Nanobody variants against a Bacteroidota uracil-DNA glycosylase-like protein

The starting design was a nanobody (VHH) of 118 residues that had no reliably predicted way of sitting on its target, a uracil-DNA glycosylase-like domain-containing protein from Bacteroidota. Nothing was measured experimentally; all structures and binding effects here are computational predictions.

Target sequence: MINTKLNALFQYWKDGMMQNGDHGFCEDGLIYRNGKESLLWQNSKRKILFLLKENNDNDGQDVREWTGSINGYSPNGLFYNRLSAWLYGLTNYTDTSYPAIEEAFDAKNQMKALSEYSYAYVNVKKKSGGATADDSIVYDFGKRYAHYLRQELDILSPNIIVCGGQVVFNVATDIIYKELTFIQKNSWVYYNKENNIVLINSFHPTARKSNVEMYEWMMENVIKG

Starting design: EVQLVESGGGVVQPGRSLRLSCAASGFAVDLYDLHWVRQAPGKGLEWIGNINPEGNTYYNPSLKSLVTISRDDSTNTLYLQMNSLRAEDTAIYYCARYNIVTKEFDYWGKGTLVTVSS

The predicted pose of the binder on its target:
Amino acid sequence: MINTKLNALFQYWKDGMMQNGDHGFCEDGLIYRNGKESLLWQNSKRKILFLLKENNDNDGQDVREWTGSINGYSPNGLFYNRLSAWLYGLTNYTDTSYPAIEEAFDAKNQMKALSEYSYAYVNVKKKSGGATADDSIVYDFGKRYAHYLRQELDILSPNIIVCGGQVVFNVATDIIYKELTFIQKNSWVYYNKENNIVLINSFHPTARKSNVEMYEWMMENVIKG
Amino acid sequence: EVQLVESGGGVVQPGRSLRLSCAASGFAVDLYDLHWVRQAPGKGLEWIGNINPEGNTYYNPSLKSLVTISRDDSTNTLYLQMNSLRAEDTAIYYCARYNIVTKEFDYWGKGTLVTVSS
Repeated sequence: MINTKLNALFQYWKDGMMQNGDHGFCEDGLIYRNGKESLLWQNSKRKILFLLKENNDNDGQDVREWTGSINGYSPNGLFYNRLSAWLYGLTNYTDTSYPAIEEAFDAKNQMKALSEYSYAYVNVKKKSGGATADDSIVYDFGKRYAHYLRQELDILSPNIIVCGGQVVFNVATDIIYKELTFIQKNSWVYYNKENNIVLINSFHPTARKSNVEMYEWMMENVIKG
Repeated sequence: EVQLVESGGGVVQPGRSLRLSCAASGFAVDLYDLHWVRQAPGKGLEWIGNINPEGNTYYNPSLKSLVTISRDDSTNTLYLQMNSLRAEDTAIYYCARYNIVTKEFDYWGKGTLVTVSS
């Protein structure tokens, strides 16, 4: 079970964090699906992982329960409104087409994606940082705990990693996968053929961009990439 | 894909030194716990030592004064330095990656043969 392996890793990570004076560890990883999450992940056509900065204001919260359960799915905020549209599009695109923006931002489709689709959610920084993250702190946290973060990604083994912001993309390329070569396919999409990993250098879901810039430009570049 | 490829083996005279290399691909050598293990002809596996992500090394007490493990992060390579080689050091030498979660070695190289002989 993937989350059982992650929980064992997180115990070592918590211990390492406490030795450095870092507290308030927030679990993340494969979103809970009533005990079926590992099977759904194994059988998924695309293993989609959102790599993000940190939780706001909620030290100690398990992101897997919060984002994939009754309390975690909410289309009301800009963050989940956009993340759910990405999840919908990345789950349902074909070699030649992707869902129209109106379909991806349809509340019924977004709610279905957040509550039923298989996905992973991983923060670089495993403790909350308030409403606005400091990118240098996020990067330094990723560097300090790089071996735990890499092993989390190896346990999950995603095919598609959406990096929510440039600092997160830099952590993925400079730290997590520093030994791998990613071929830049276009301005958004980077690919490592040997491991079949797609990195998407995206904006943070709350970026000051239009939904066209957030969704259609991502999906256009995914199709072309 | 994860690969480990050992090199530097061969025939060497007793009392000489030898450095073995393990070229890693598919992961960074400073993000996993890496081990050297050997198997002499007709014998079981013998643990030599390891280097962890923090750079700390640990050794089999019986070999500690004779071996040094190091790595070069820029070339993604693990090394085993062996000194004052003896006939009983004749073995196939393997590098292996340790999985902290499963507590098993998840990837092994094919090994490199060291023969210590006059």

Residues are numbered sequentially along each chain, not by an antibody scheme. Each mutant was made from the working design, meaning the best design up to that point, and was compared with it.

The first mutant, Y32S in the binder's CDR1, scored below the starting design. Serine kept a hydroxyl group but gave up the aromatic ring and the reach of Tyr32. Neither version could be placed on the target with confidence, so the drop could not be traced to a lost contact. Tyr32 was retained.

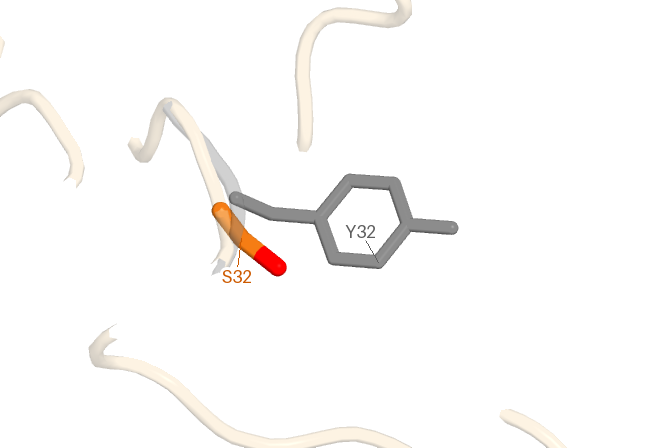
Y32S is shown with the old binder laid onto the new pose, old side chain gray and new one orange; target residues, blue in close-ups, are here too distant to be drawn. Here and below, any dashes link polar atoms that lie close in one sampled model; the text follows the consensus of the predictions, so the two can differ.

A28S in CDR1, together with K103F in CDR3, reduced predicted binding. One edit added a hydroxyl to a small side chain, and the other exchanged a flexible, positively charged residue for a hydrophobic ring. The binder's placement remained uncertain, and the effects of the two edits could not be separated. Neither was carried forward.

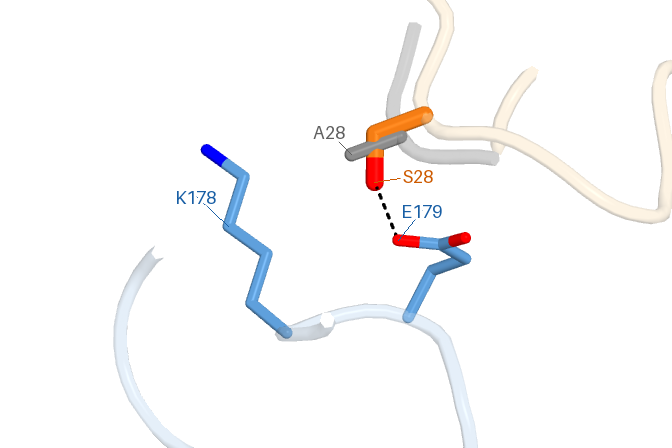
A28S is shown with the target's Lys178 and Glu179.

Combining G26I in CDR1 with V101Y in CDR3 gave a poorer predicted binder. Both edits added bulk, and the branched isoleucine also allowed fewer backbone conformations than glycine. Larger side chains generally help only where there is a matching surface to bury them against, and no dependable pose showed whether these had one. The pair was dropped.

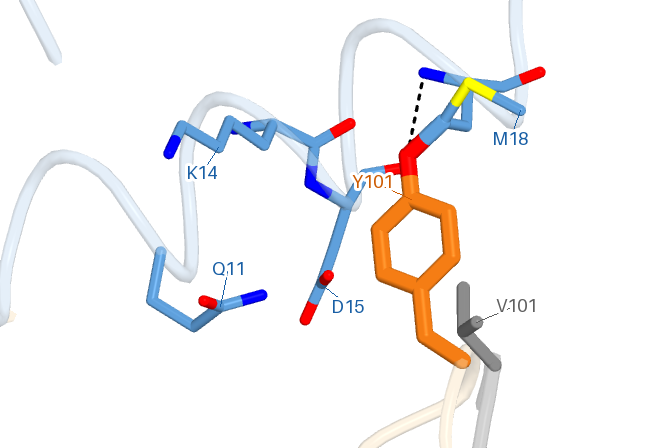
V101Y is shown near the target's Gln11, Lys14, Asp15 and Met18, with the old binder laid onto the new pose.

G26A and V101W, at the same two positions, scored below the working design. Alanine added only a methyl group in CDR1, while tryptophan put a broad indole in CDR3. This mutant and the preceding one shared an aromatic residue at position 101, which may suggest that the compact valine suited it better. Both also removed Gly26, however, and neither gave contacts firm enough to settle the cause.

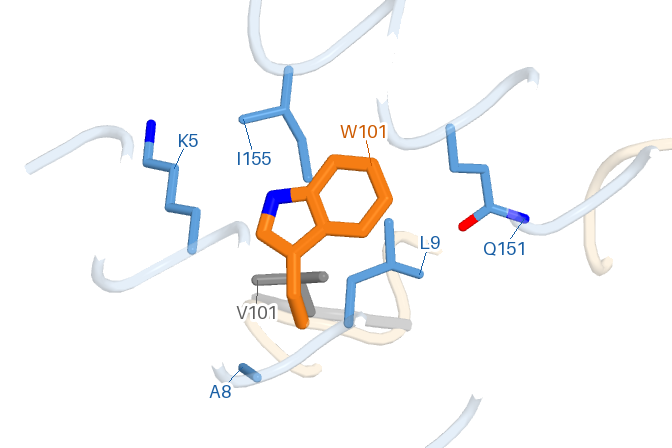
V101W appears with the target's Lys5, Ala8, Leu9, Gln151 and Ile155.

With Y32T in CDR1 and I100D in CDR3, predicted binding was reduced. The binder lost an aromatic ring and an aliphatic side chain, and gained a small polar group and a negative charge. Loss of nonpolar surface was a plausible reason, consistent with Y32S, but the binding geometry was unresolved and neither edit could be blamed alone.

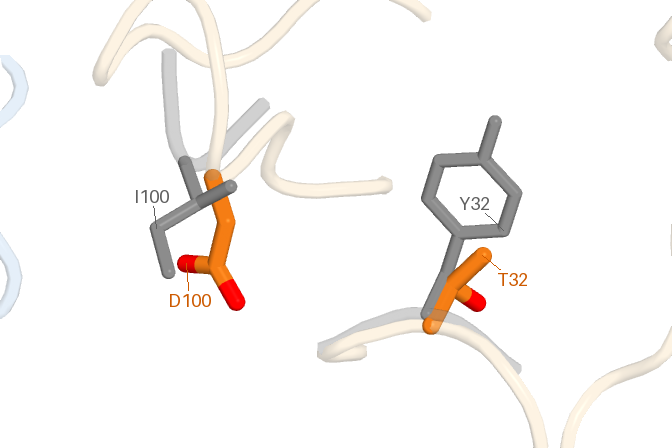
I100D and Y32T are shown with the old binder laid onto the new pose and no target residue near enough to draw.

The mutant carrying V29I in CDR1 and Y98F in CDR3 was a poorer predicted binder than the working design. These were conservative edits, adding one carbon at position 29 and removing a hydroxyl at position 98. Such changes can alter how a loop packs against its own framework, but there was no trustworthy interface to explain the result. Both were discarded.

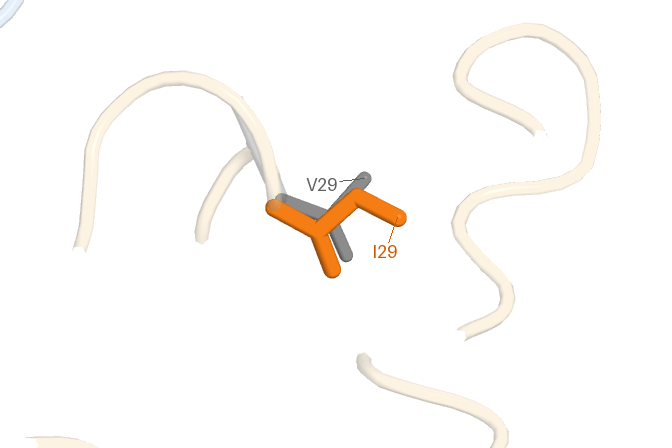
V29I is shown with no target residue within drawing distance.

I100A, made alone in CDR3, scored below the working design. It trimmed a branched hydrophobic side chain to a methyl group without introducing a charge. Although the pose stayed undefined, this single edit suggested that the size or shape of Ile100 mattered, which also fitted the earlier mutant containing I100D.

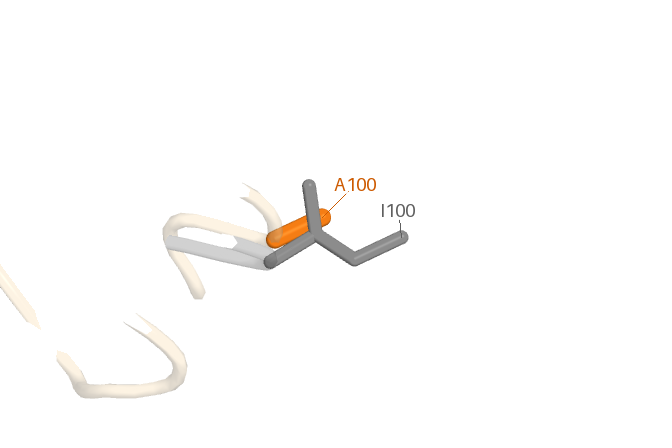
I100A is shown with the old binder superimposed on the new pose; no target residue is close enough to appear.

L31D in CDR1 reduced predicted binding. Aspartate is roughly similar to leucine in shape, but its carboxylate is costly to take out of water unless a partner compensates. Position 31 may therefore have preferred an uncharged side chain that could be buried, though no reliable contacts were available to confirm this. The working design kept Leu31.

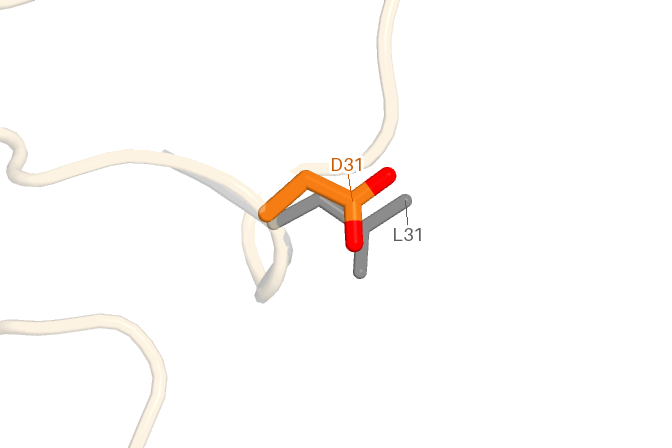
L31D is shown with the old binder laid onto the new pose, without any target residue near enough to draw.

Pairing A28Y in CDR1 with I100W in CDR3 produced a poorer predicted binder. Adding a large aromatic group to each loop did not settle the binder on the target. Mutants with a charged, a smaller and a larger residue at position 100 had now all fallen short, hinting that hydrophobicity alone could not replace isoleucine's shape. Here, though, Tyr28 could equally have been responsible.

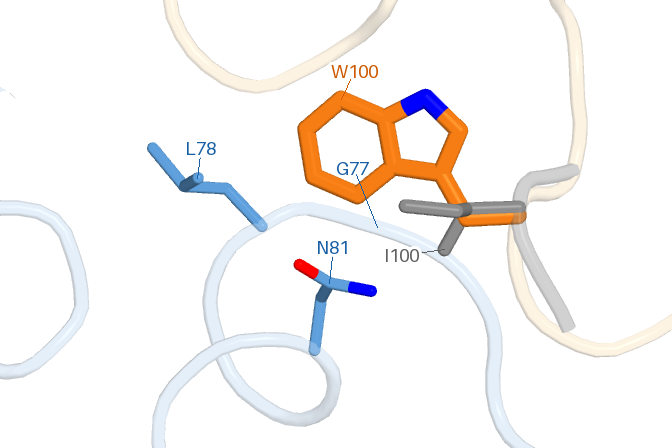
I100W is shown beside the target's Gly77, Leu78 and Asn81, with the old binder laid onto the new pose.

Predicted binding was reduced by K103M in CDR3. Methionine preserved a long, flexible side chain but removed the positive charge, as phenylalanine had in an earlier pair. The charge or polarity of the binder's Lys103 may have been useful, but the models were too uncertain to identify a partner for it. The lysine stayed.

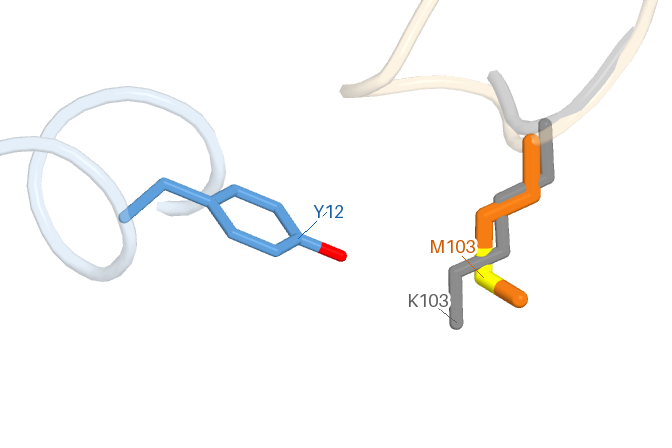
K103M appears with the target's Tyr12.

The D30T mutant, in CDR1, scored below the working design. Threonine can form hydrogen bonds but, unlike aspartate, cannot form a salt bridge. A role for the negative charge was one possible reading, resting on chemistry alone because neither design had a well-defined pose. Asp30 was kept.

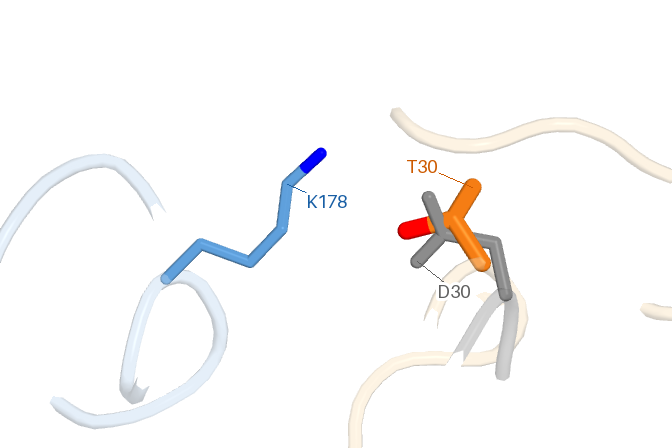
D30T is shown with the target's Lys178.

F27D in CDR1 made a poorer predicted binder. A phenylalanine at this point in a nanobody often tucks into the domain and supports the loop, a role that a small charged residue would fill badly. The edit may thus have disturbed the shape of CDR1, although no dependable contacts explained the outcome. The starting sequence remained the working design.

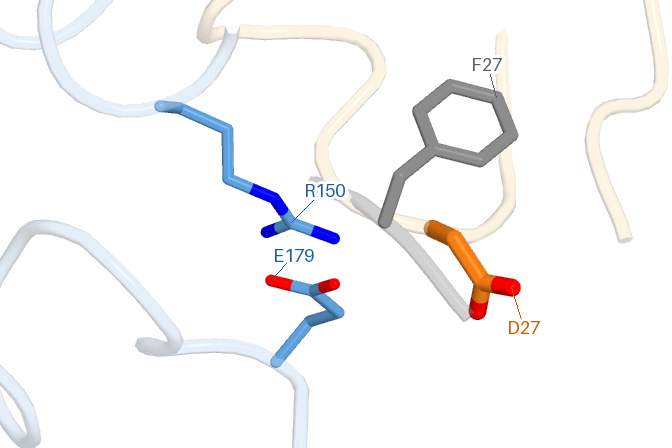
F27D is shown with the target's Arg150 and Glu179.

L31Y in CDR1 improved predicted binding by a large margin. With Leu31 the binder had lacked a convincing placement, whereas Tyr31 lay against the target's Ala146, His147 and Arg150, all helical residues, and against Lys178 in a loop. Its backbone hydrogen-bonded to the target's Gln151, and its side chain to the backbone of the target's Ile175.

Tyrosine probably suited this site because its ring could rest on the histidine and on the nonpolar stretches of arginine and lysine while its hydroxyl reached a main-chain partner. Leucine offered nonpolar surface without a polar tip, and aspartate offered polarity without the ring or the reach. This mutant became the working design.

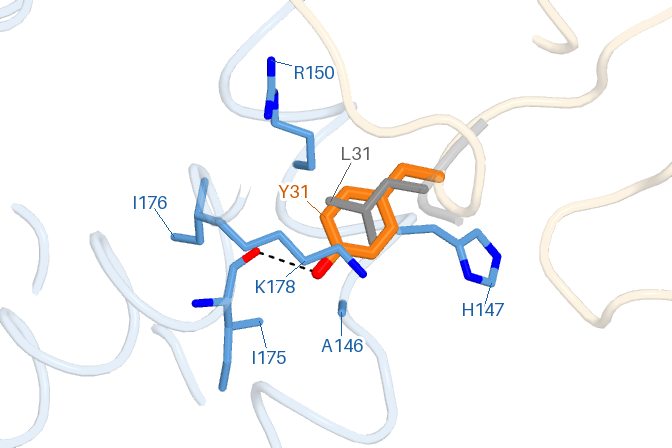
L31Y is shown among the target's Ala146, His147, Arg150, Ile175, Ile176 and Lys178.

G26Y in CDR1 and T102E in CDR3, added to the Tyr31 design, gave a better predicted binder. The binder's Gly26 had made a backbone hydrogen bond to the target's Arg150. Tyr26 preserved that bond and also lay against the target's Leu180 and Glu194. In CDR3, Thr102 had made no consistent contact, while Glu102 ran alongside the target's Lys5 and formed a salt bridge with it.

The gain could have come from the added packing, the charge pair or both, since neither edit was tested alone. The earlier mutants containing G26I and G26A had also changed Val101 and lacked Tyr31, so they had not established that position 26 needed glycine. Both new edits were carried forward.

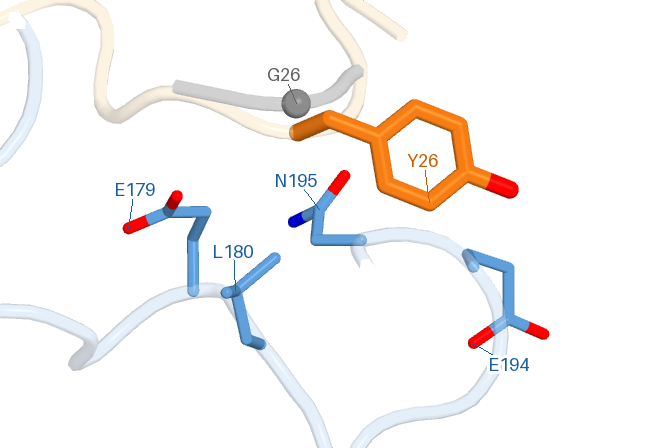
G26Y is shown with the target's Glu179, Leu180, Glu194 and Asn195.

The best design overall carried G26Y, L31Y and T102E. It scored far above the starting design, and its interface was predicted with moderate confidence.

Final design: EVQLVESGGGVVQPGRSLRLSCAASYFAVDYYDLHWVRQAPGKGLEWIGNINPEGNTYYNPSLKSLVTISRDDSTNTLYLQMNSLRAEDTAIYYCARYNIVEKEFDYWGKGTLVTVSS

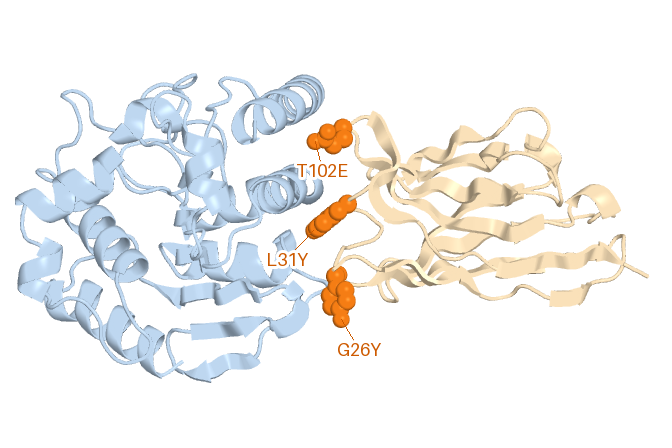
The whole final complex is shown with the target pale blue, the binder pale orange and the side chains changed by G26Y, L31Y and T102E as orange spheres.

Against this target, the predictions favored a binder whose CDR1 spanned the helical surface from Ala146 to Asp154 and the loop from Lys178 to Leu180. The clearest preference was at binder position 31, for an aromatic ring with a hydrogen-bonding tip, which in the final model also packed against the target's Ile175. Beside it, the binder's Tyr32 rested on Gln151 and hydrogen-bonded to Asp154, while its small Ala28 and acidic Asp30 met Lys178 through packing and a salt bridge, respectively. The binder's Tyr26 extended the patch to Leu180 and Glu194, its Phe27 backbone bonded to Glu179, and its CDR2 residue Pro53 touched His147.

In CDR3, the predictions favored medium-sized aliphatic side chains followed by an acid, facing helical residues near the target's N-terminus. The binder's Ile100 lay against Tyr12, its Val101 against Lys5 and Leu9, and its Glu102 paired with Lys5.

The single edits argued against aspartate at binder positions 27 or 31, against shrinking Ile100, and against removing the charge of Asp30 or Lys103, although the final contacts did not explain the preference for Lys103. Small polar replacements for Tyr32 were also disfavored. Large aromatics at positions 28, 100 and 101 appeared only in paired edits that reduced predicted binding, so the case for avoiding them was weaker.